# Nanobody variants against an HTH HARE-type domain-containing protein

Target, HTH HARE-type domain-containing protein: MPKSPEPDKQSSKVTERINATALELLEKHPEGLRWSELTSMIMESNPTFHPKTVNGCIWKLINRYSDRVYKPSKGLFKLLKYK

Starting nanobody (numbered sequentially): EVQLVESGGGLVQPGGSLRLSCAASGRTGSESNMAWYRQAPGKGRELVAGISSSGSTKYADSVKGRFTISRDNAKNTLYLQMNSLRPEDTAVYYCVAVVFRFPGWDEYDEDIFDYWGQGTLVTVSS

Predicted structure:
């Protein structure tokens, strides 16, 4: 069974919070979220996050959480459980 | 929500110039990253040039020094000045945009763009 790859970035506490927020948002949106929606909502939840750190986390979501997150189409992120 | 309409494509000889325009309607302006993508026959899409909401620019290596991206926020219009055109620049050129509210986003990956124009054909042929 494939596992999420290790994160490329070692800013672990901030990165963990961003990833947790992303997964929570995807839980609440069975239809999925576009990159622009996901990044905006994460930044709204905690405006102290650096935009480049949020962006890096979002691009790595598929690799890090390949057992939970997928892209059903270009730019759309969705939980596998809602497939 | 946002509509993008390209114009300015056409047939031009090698070494010639064209200026592409992209009229945006809806809410874009200075709150968007915009870019030009192109697709040559039988090939994938590739980034040509991008301009961020803060005005920073990025160019593909193949067009650096020949093409200039710019935007006029008052007219809600994106431009691509293409000089010293070559046959390999032949492609359909797409205007693309993504709207978000936070500065500092210099990302131009194809997947982020929510809005795509219908494209304008540029043919460079002797």
């Amino acid at each position: 069974m494939p596992k999420s790859p290790e994160p490329d970035k070692q800013s672990s506490k901030v990165t963990e919070r961003i990833n947790a927020t992303a997964l929570e948002l995807l839980e609440k949106h069975p239809e999925g979220l576009r990159w622009s929606e996901l990044t905006s909502m994460i930044m709204e939840s905690n405006p102290t996050f650096h935009p480049k750190t949020v962006n890096g986390c979002i691009w790595k979501l598929i690799n890090r959480y390949s057992d939970r997150v997928y892209k059903p189409s270009k730019g759309l992120f969705k939980l596998l459980k809602y497939k | 929500e946002v509509q993008l309409v390209e114009s300015g494509g056409g047939l031009v000889q090698p070494g010639g110039s064209l200026r592409l325009s992209c009229a945006a309607s809806g809410r874009t302006g200075s709150e968007s990253n915009m870019a030009w993508y192109r697709q040559a026959p039988g090939k994938g899409r590739e980034l040509v040039a991008g301009i961020s909401s803060s005005g920073s620019t990025k160019y593909a290596d193949s067009v650096k020094g020949r093409f200039t991206i710019s935007r006029d926020n008052a007219k809600n219009t994106l431009y691509l000045q293409m000089n010293s055109l070559r046959p390999e620049d032949t492609a359909v050129y797409y205007c693309v945009a993504v709207v978000f509210r936070f500065p500092g986003w210099d990302e131009y990956d194809e997947d982020i763009f929510d809005y795509w124009g219908q494209g304008t054909l540029v043919t460079v042929s002797s």

All structures and effects on binding were predicted by computer, and none were measured.

## CDR3 near target Trp59 and Lys74

The first candidate was Ile112Met, at a binder residue that rested against target Trp35 and Trp59. It was predicted to impair binding. No reliable pose emerged, but a flexible methionine may have fitted between the rings less well than isoleucine in this version of the loop.

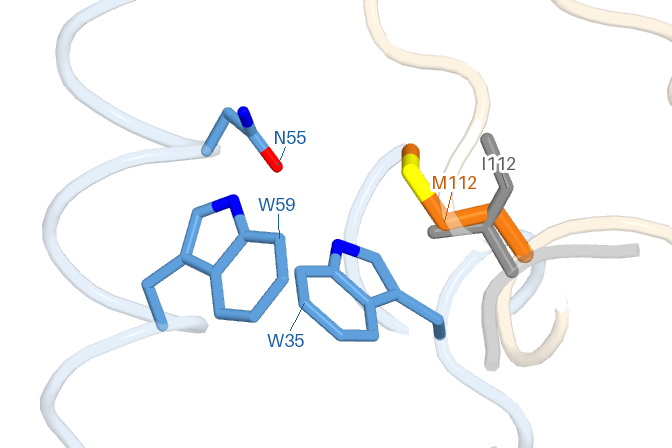
Ile112Met with target Trp35, Asn55 and Trp59; the old side chain is gray, the new one orange and target residues blue. The close-ups each come from a single predicted structure, whose polar contacts are dashed; the text goes by what most predictions agree on, which may be fewer bonds.

Asp111Glu lengthened a binder acid that touched target Trp59 and Lys74 and formed a salt bridge with Lys71. This was expected to hurt badly, and the complex could not be modelled with confidence. Since the charge was unchanged, the extra methylene was presumably hard to accommodate in the starting loop.

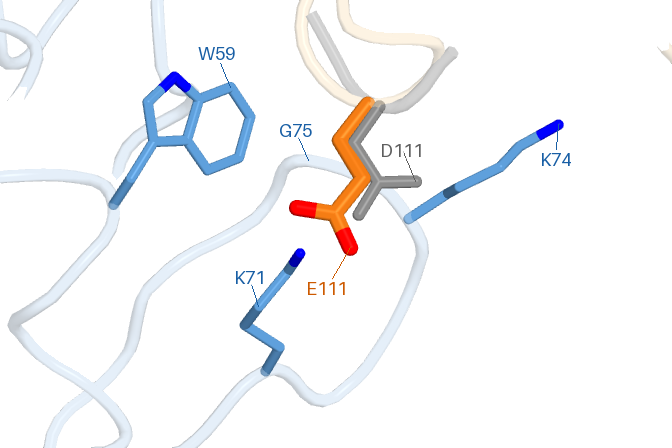
Asp111Glu laid onto the earlier pose, with target Trp59, Lys71, Lys74 and Gly75.

Asp111Glu + Ile112Met altered both the partner of target Lys71 and the residue against the target's tryptophans. Binding was predicted to be impaired, though less severely than by Asp111Glu alone. With the pose uncertain, the difference went unexplained.

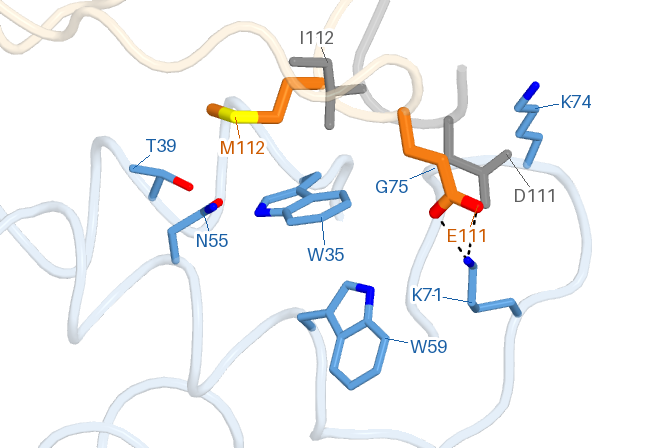
Asp111Glu + Ile112Met with target Trp35, Thr39, Asn55, Trp59, Lys71, Lys74 and Gly75.

Next, Glu110Ala trimmed a binder side chain that lay along target Lys74 and paired with its charge. The prediction was a large impairment. There was no dependable pose, but alanine cannot form a salt bridge, the likely cost.

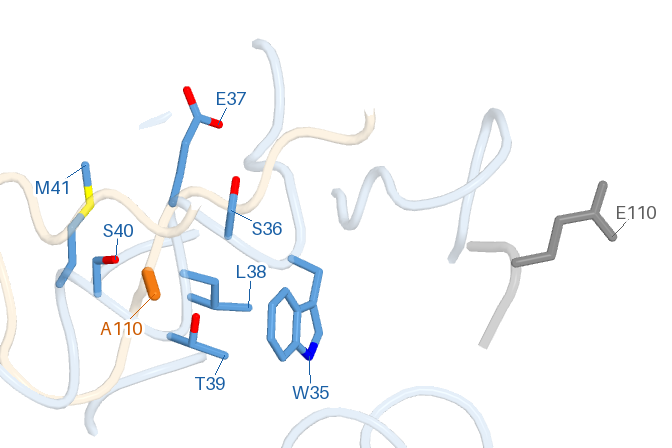
Glu110Ala laid onto the earlier pose, with target Trp35 through Met41.

Asp111Phe + Phe113Val replaced the acid paired with target Lys71 and a ring that only grazed target Arg34. Together they were expected to hurt considerably, and the binder's placement was unclear. Losing a negative charge beside lysines was a plausible cause, although neither mutation was tested alone.

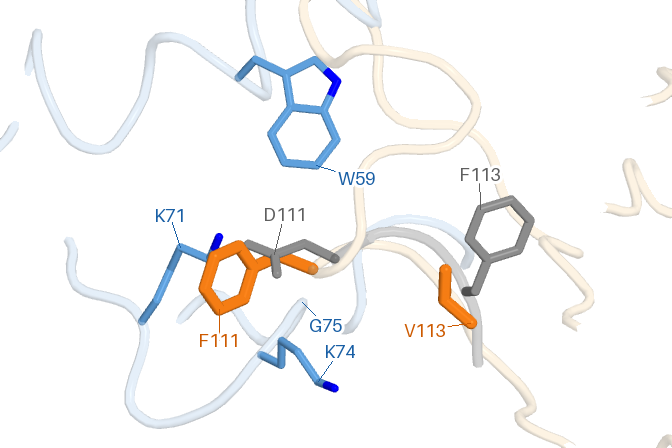
Asp111Phe + Phe113Val laid onto the earlier pose, with target Trp59, Lys71, Lys74 and Gly75.

## Along the target helix from Trp35 to Glu44

Arg101Asp + Gly104Glu changed the binder's salt-bridge partner for target Glu44 and a glycine with no consistent target contact. This candidate was predicted to impair binding severely. It gave no trustworthy pose. Asp101 may have repelled target Glu44, but the loop may also have needed glycine's backbone freedom.

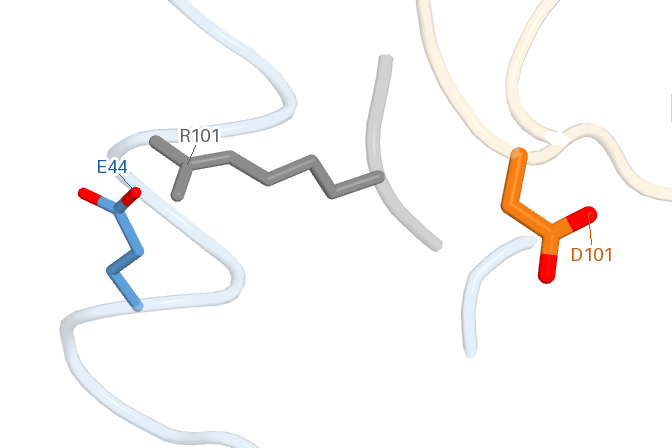
Arg101Asp laid onto the earlier pose, with target Glu44.

Phe102Met exchanged a binder ring lying across target Ser40, Met43 and Glu44 for a flexible chain. It was expected to hurt. The new contacts could not be established, though a flat ring plausibly covered the helix surface better.

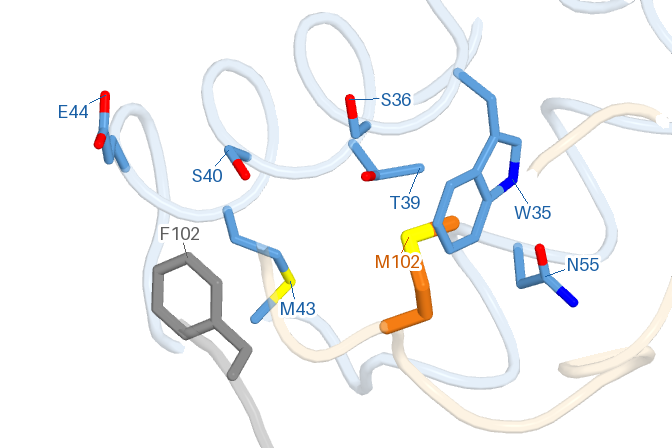
Phe102Met laid onto the earlier pose, with target residues including Ser40, Met43 and Glu44.

Phe100Val shrank a binder residue that leaned on target Trp35. It was predicted to improve binding and replaced the start as the running best. Valine still reached Trp35, while binder Phe102 lost contact with target Ser40. The contacts offered no clear explanation; perhaps a smaller aliphatic group eased crowding around the tryptophan.

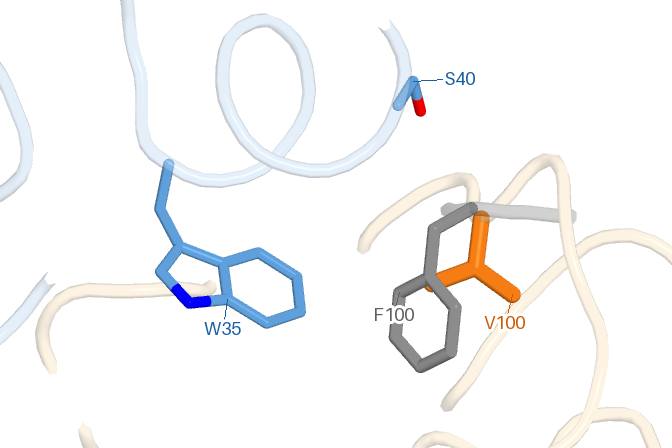
Phe100Val with target Trp35 and Ser40.

## Around target Trp59 and Gly75

With Val100 in place, Asp111Glu was tried again, at the aspartate touching target Trp59, Lys71 and Lys74. Here it was expected to help, and it joined the running best. Glutamate kept those contacts, including the Lys71 salt bridge, and hydrogen-bonded to the backbone of target Gly75. Its own backbone bonded to target Arg34, while binder Asp109 left target Trp59. The longer reach apparently paid off only once position 100 had changed.

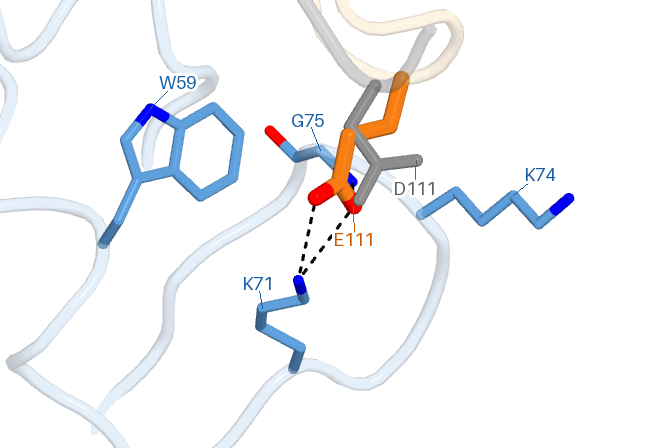
Asp111Glu with target Trp59, Lys71, Lys74 and Gly75.

Ile112Met was then applied to this Val100, Glu111 binder, replacing the isoleucine against target Trp35 and Trp59. It was predicted to impair binding sharply. Methionine held only Trp35, binder Val100 came away from that ring, and binder Phe102 shifted from target Glu44 toward Thr39, Ser40 and Pro51. Poorer packing around both tryptophans was the likely problem.

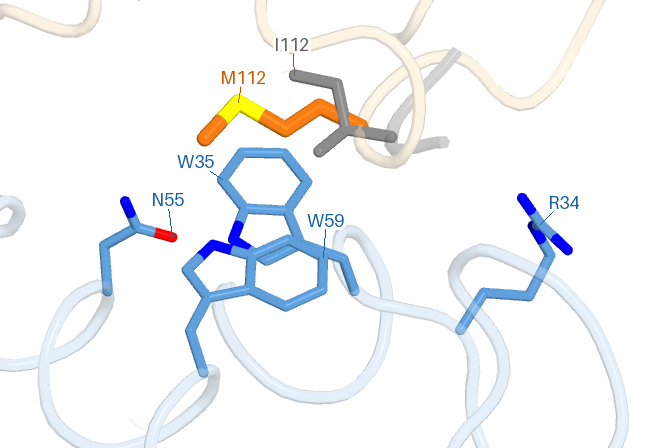
Ile112Met with target Arg34, Trp35, Asn55 and Trp59.

## The surface around target Pro51 and Trp35

Pro103Phe put an aromatic ring where the binder's proline just brushed target Pro51. This was expected to hurt greatly. Phenylalanine made no more contact than proline had, while binder Trp105 lost target Met43 and binder Glu107 lost target Trp35. Proline's restricted backbone had probably helped position its neighbours.

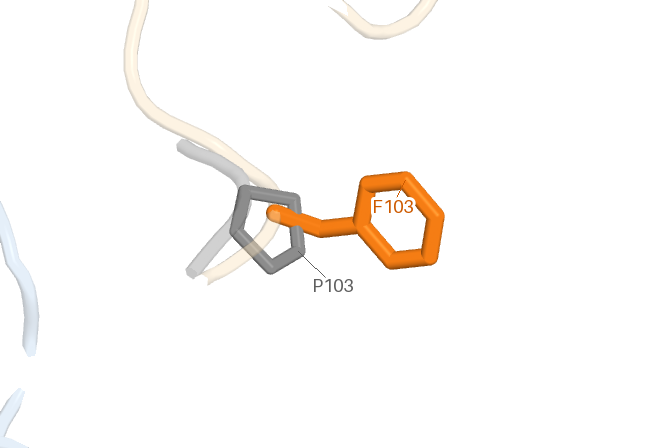
Pro103Phe, with no target residue near enough to draw.

Val100Leu added a carbon to the binder side chain resting on target Trp35. Predicted binding stayed about the same, so the running best kept valine. Leucine touched the same tryptophan and nothing new, consistent with an even trade.

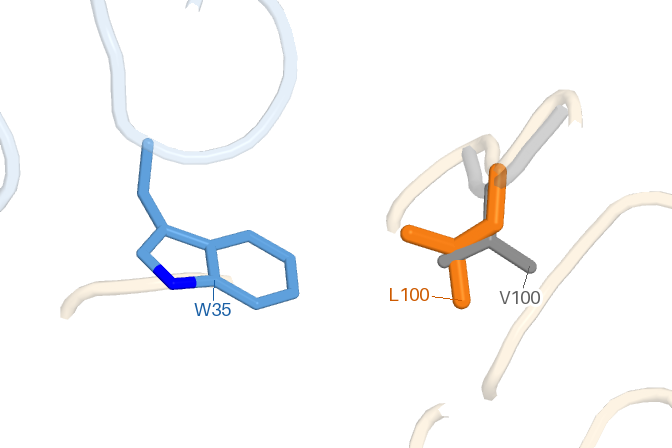
Val100Leu with target Trp35.

In Trp105Met + Glu110Asp, the binder's tryptophan had spanned target Trp35, Thr39, Met43, Pro51, Val54 and Asn55, and its glutamate had paired with target Lys74. The combination was predicted to impair binding heavily and yielded no reliable pose. Either altered packing or an acid too short for the lysine could have been responsible.

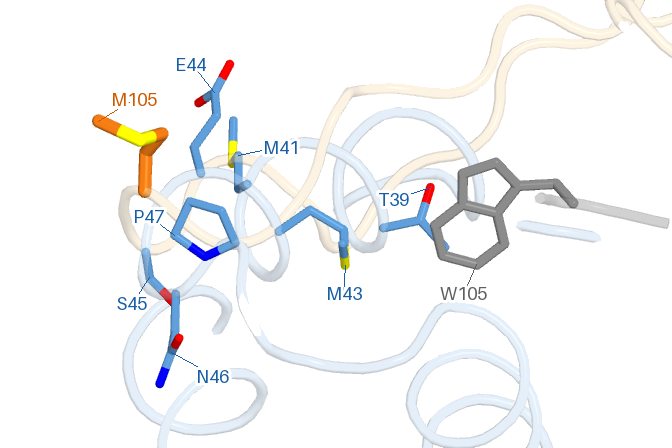
Trp105Met laid onto the earlier pose, with target residues including Thr39, Met43 and Glu44.

Trp105Leu changed only that broadly contacting binder tryptophan. It was expected to make little difference and was not carried forward. Leucine retained target Trp35 and Pro51, while binder Glu107 and Asp109 settled against target Trp59, Glu107 adding a hydrogen bond. Those gains may have offset the smaller footprint. This tolerance cast some suspicion on Glu110Asp in the previous pair, although methionine need not behave like leucine.

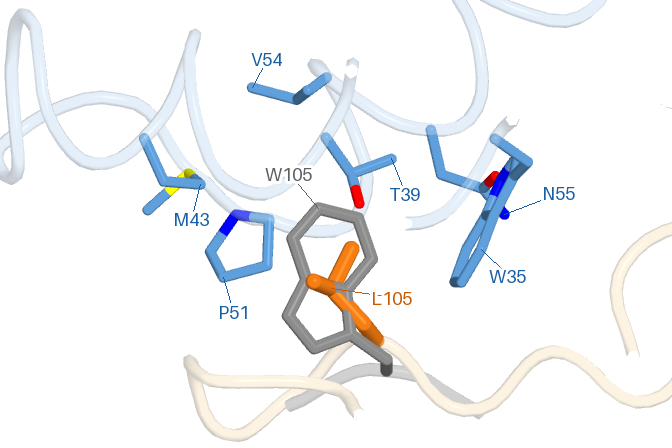
Trp105Leu with target Trp35, Thr39, Met43, Pro51, Val54 and Asn55.

Val100His swapped the valine against target Trp35 for a polar ring. A large impairment of binding was predicted, with no well-defined pose. Histidine may have been costly to bury without hydrogen-bond partners, at a site that seemed to prefer aliphatic groups.

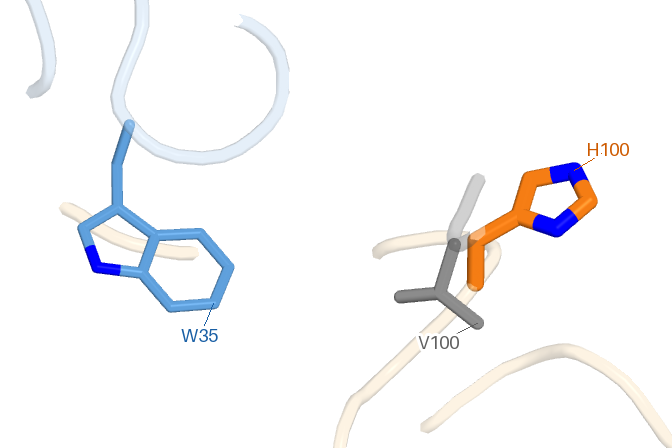
Val100His with target Trp35.

## Target Arg34 through Ser40

Gly104Tyr + Asp114Ser replaced a binder glycine that skimmed target Pro51 and an aspartate that formed a salt bridge with target Arg34 and a hydrogen bond with Ser36. The pair was expected to hurt substantially. Its pose was uncertain, and the lost charge could not be separated from the added bulk at position 104.

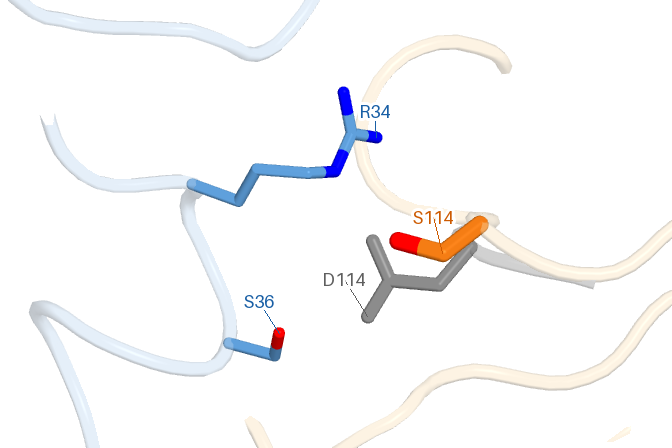
Asp114Ser laid onto the earlier pose, with target Arg34 and Ser36.

Val100Leu + Ile112Met changed two binder residues that shared target Trp35, the isoleucine also touching target Trp59. This candidate was predicted to improve binding and became the running best. Leu100 contacted target Trp35 and Ser36, and Met112 lay on Trp35. Binder Arg101 gained a salt bridge to target Glu37, a backbone hydrogen bond to Ser40 and packing against Glu44. Meanwhile, binder Val98, Phe102 and Trp105 lost target Trp35, Glu44 and Thr39, respectively.

On the same background, leucine alone had been neutral and methionine alone strongly unfavorable, so the predicted gain belonged to the pair. Leucine's extra length probably preserved the contact with target Trp35 that valine lost beside Met112.

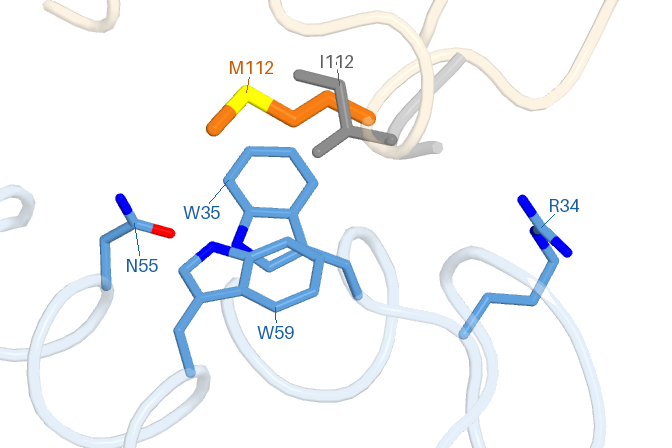
Ile112Met with target Arg34, Trp35, Asn55 and Trp59.

## The whole interface

The best design overall carried Phe100Leu + Asp111Glu + Ile112Met. It was predicted to bind far better than the start, with a confidently modelled interface.

Its sequence: EVQLVESGGGLVQPGGSLRLSCAASGRTGSESNMAWYRQAPGKGRELVAGISSSGSTKYADSVKGRFTISRDNAKNTLYLQMNSLRPEDTAVYYCVAVVLRFPGWDEYDEEMFDYWGQGTLVTVSS

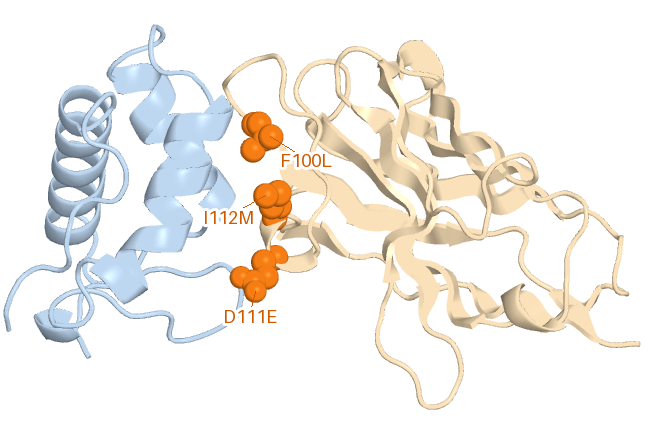
The final complex, with the target pale blue, the binder pale orange and side chains that differ from the start as orange spheres.

The predictions favored a CDR3 that surrounded target Trp35 with nonpolar side chains. That meant an aliphatic residue at binder position 100, matched to its partner at 112: isoleucine suited either valine or leucine, whereas methionine was favored only beside leucine. Phenylalanine was preferred to methionine at binder position 102, against the target helix, and position 105 accepted tryptophan or leucine.

Around that core, the predictions favored complementary charges. Binder Arg101 faced target Glu37 and Glu44, while binder Glu110, Glu111 and Asp114 met target Lys74, Lys71 and Arg34, respectively. Only at Glu110 was removal of the charge tested alone.

The changes to avoid were those that removed or reversed these charges, put histidine at 100 or replaced Pro103 with a bulky ring. Replacing Gly104 was also suspect, though it was only tried in pairs. Positions 100, 111 and 112 were best judged together, because a mutation expected to hurt in one version of the loop could be expected to help in another.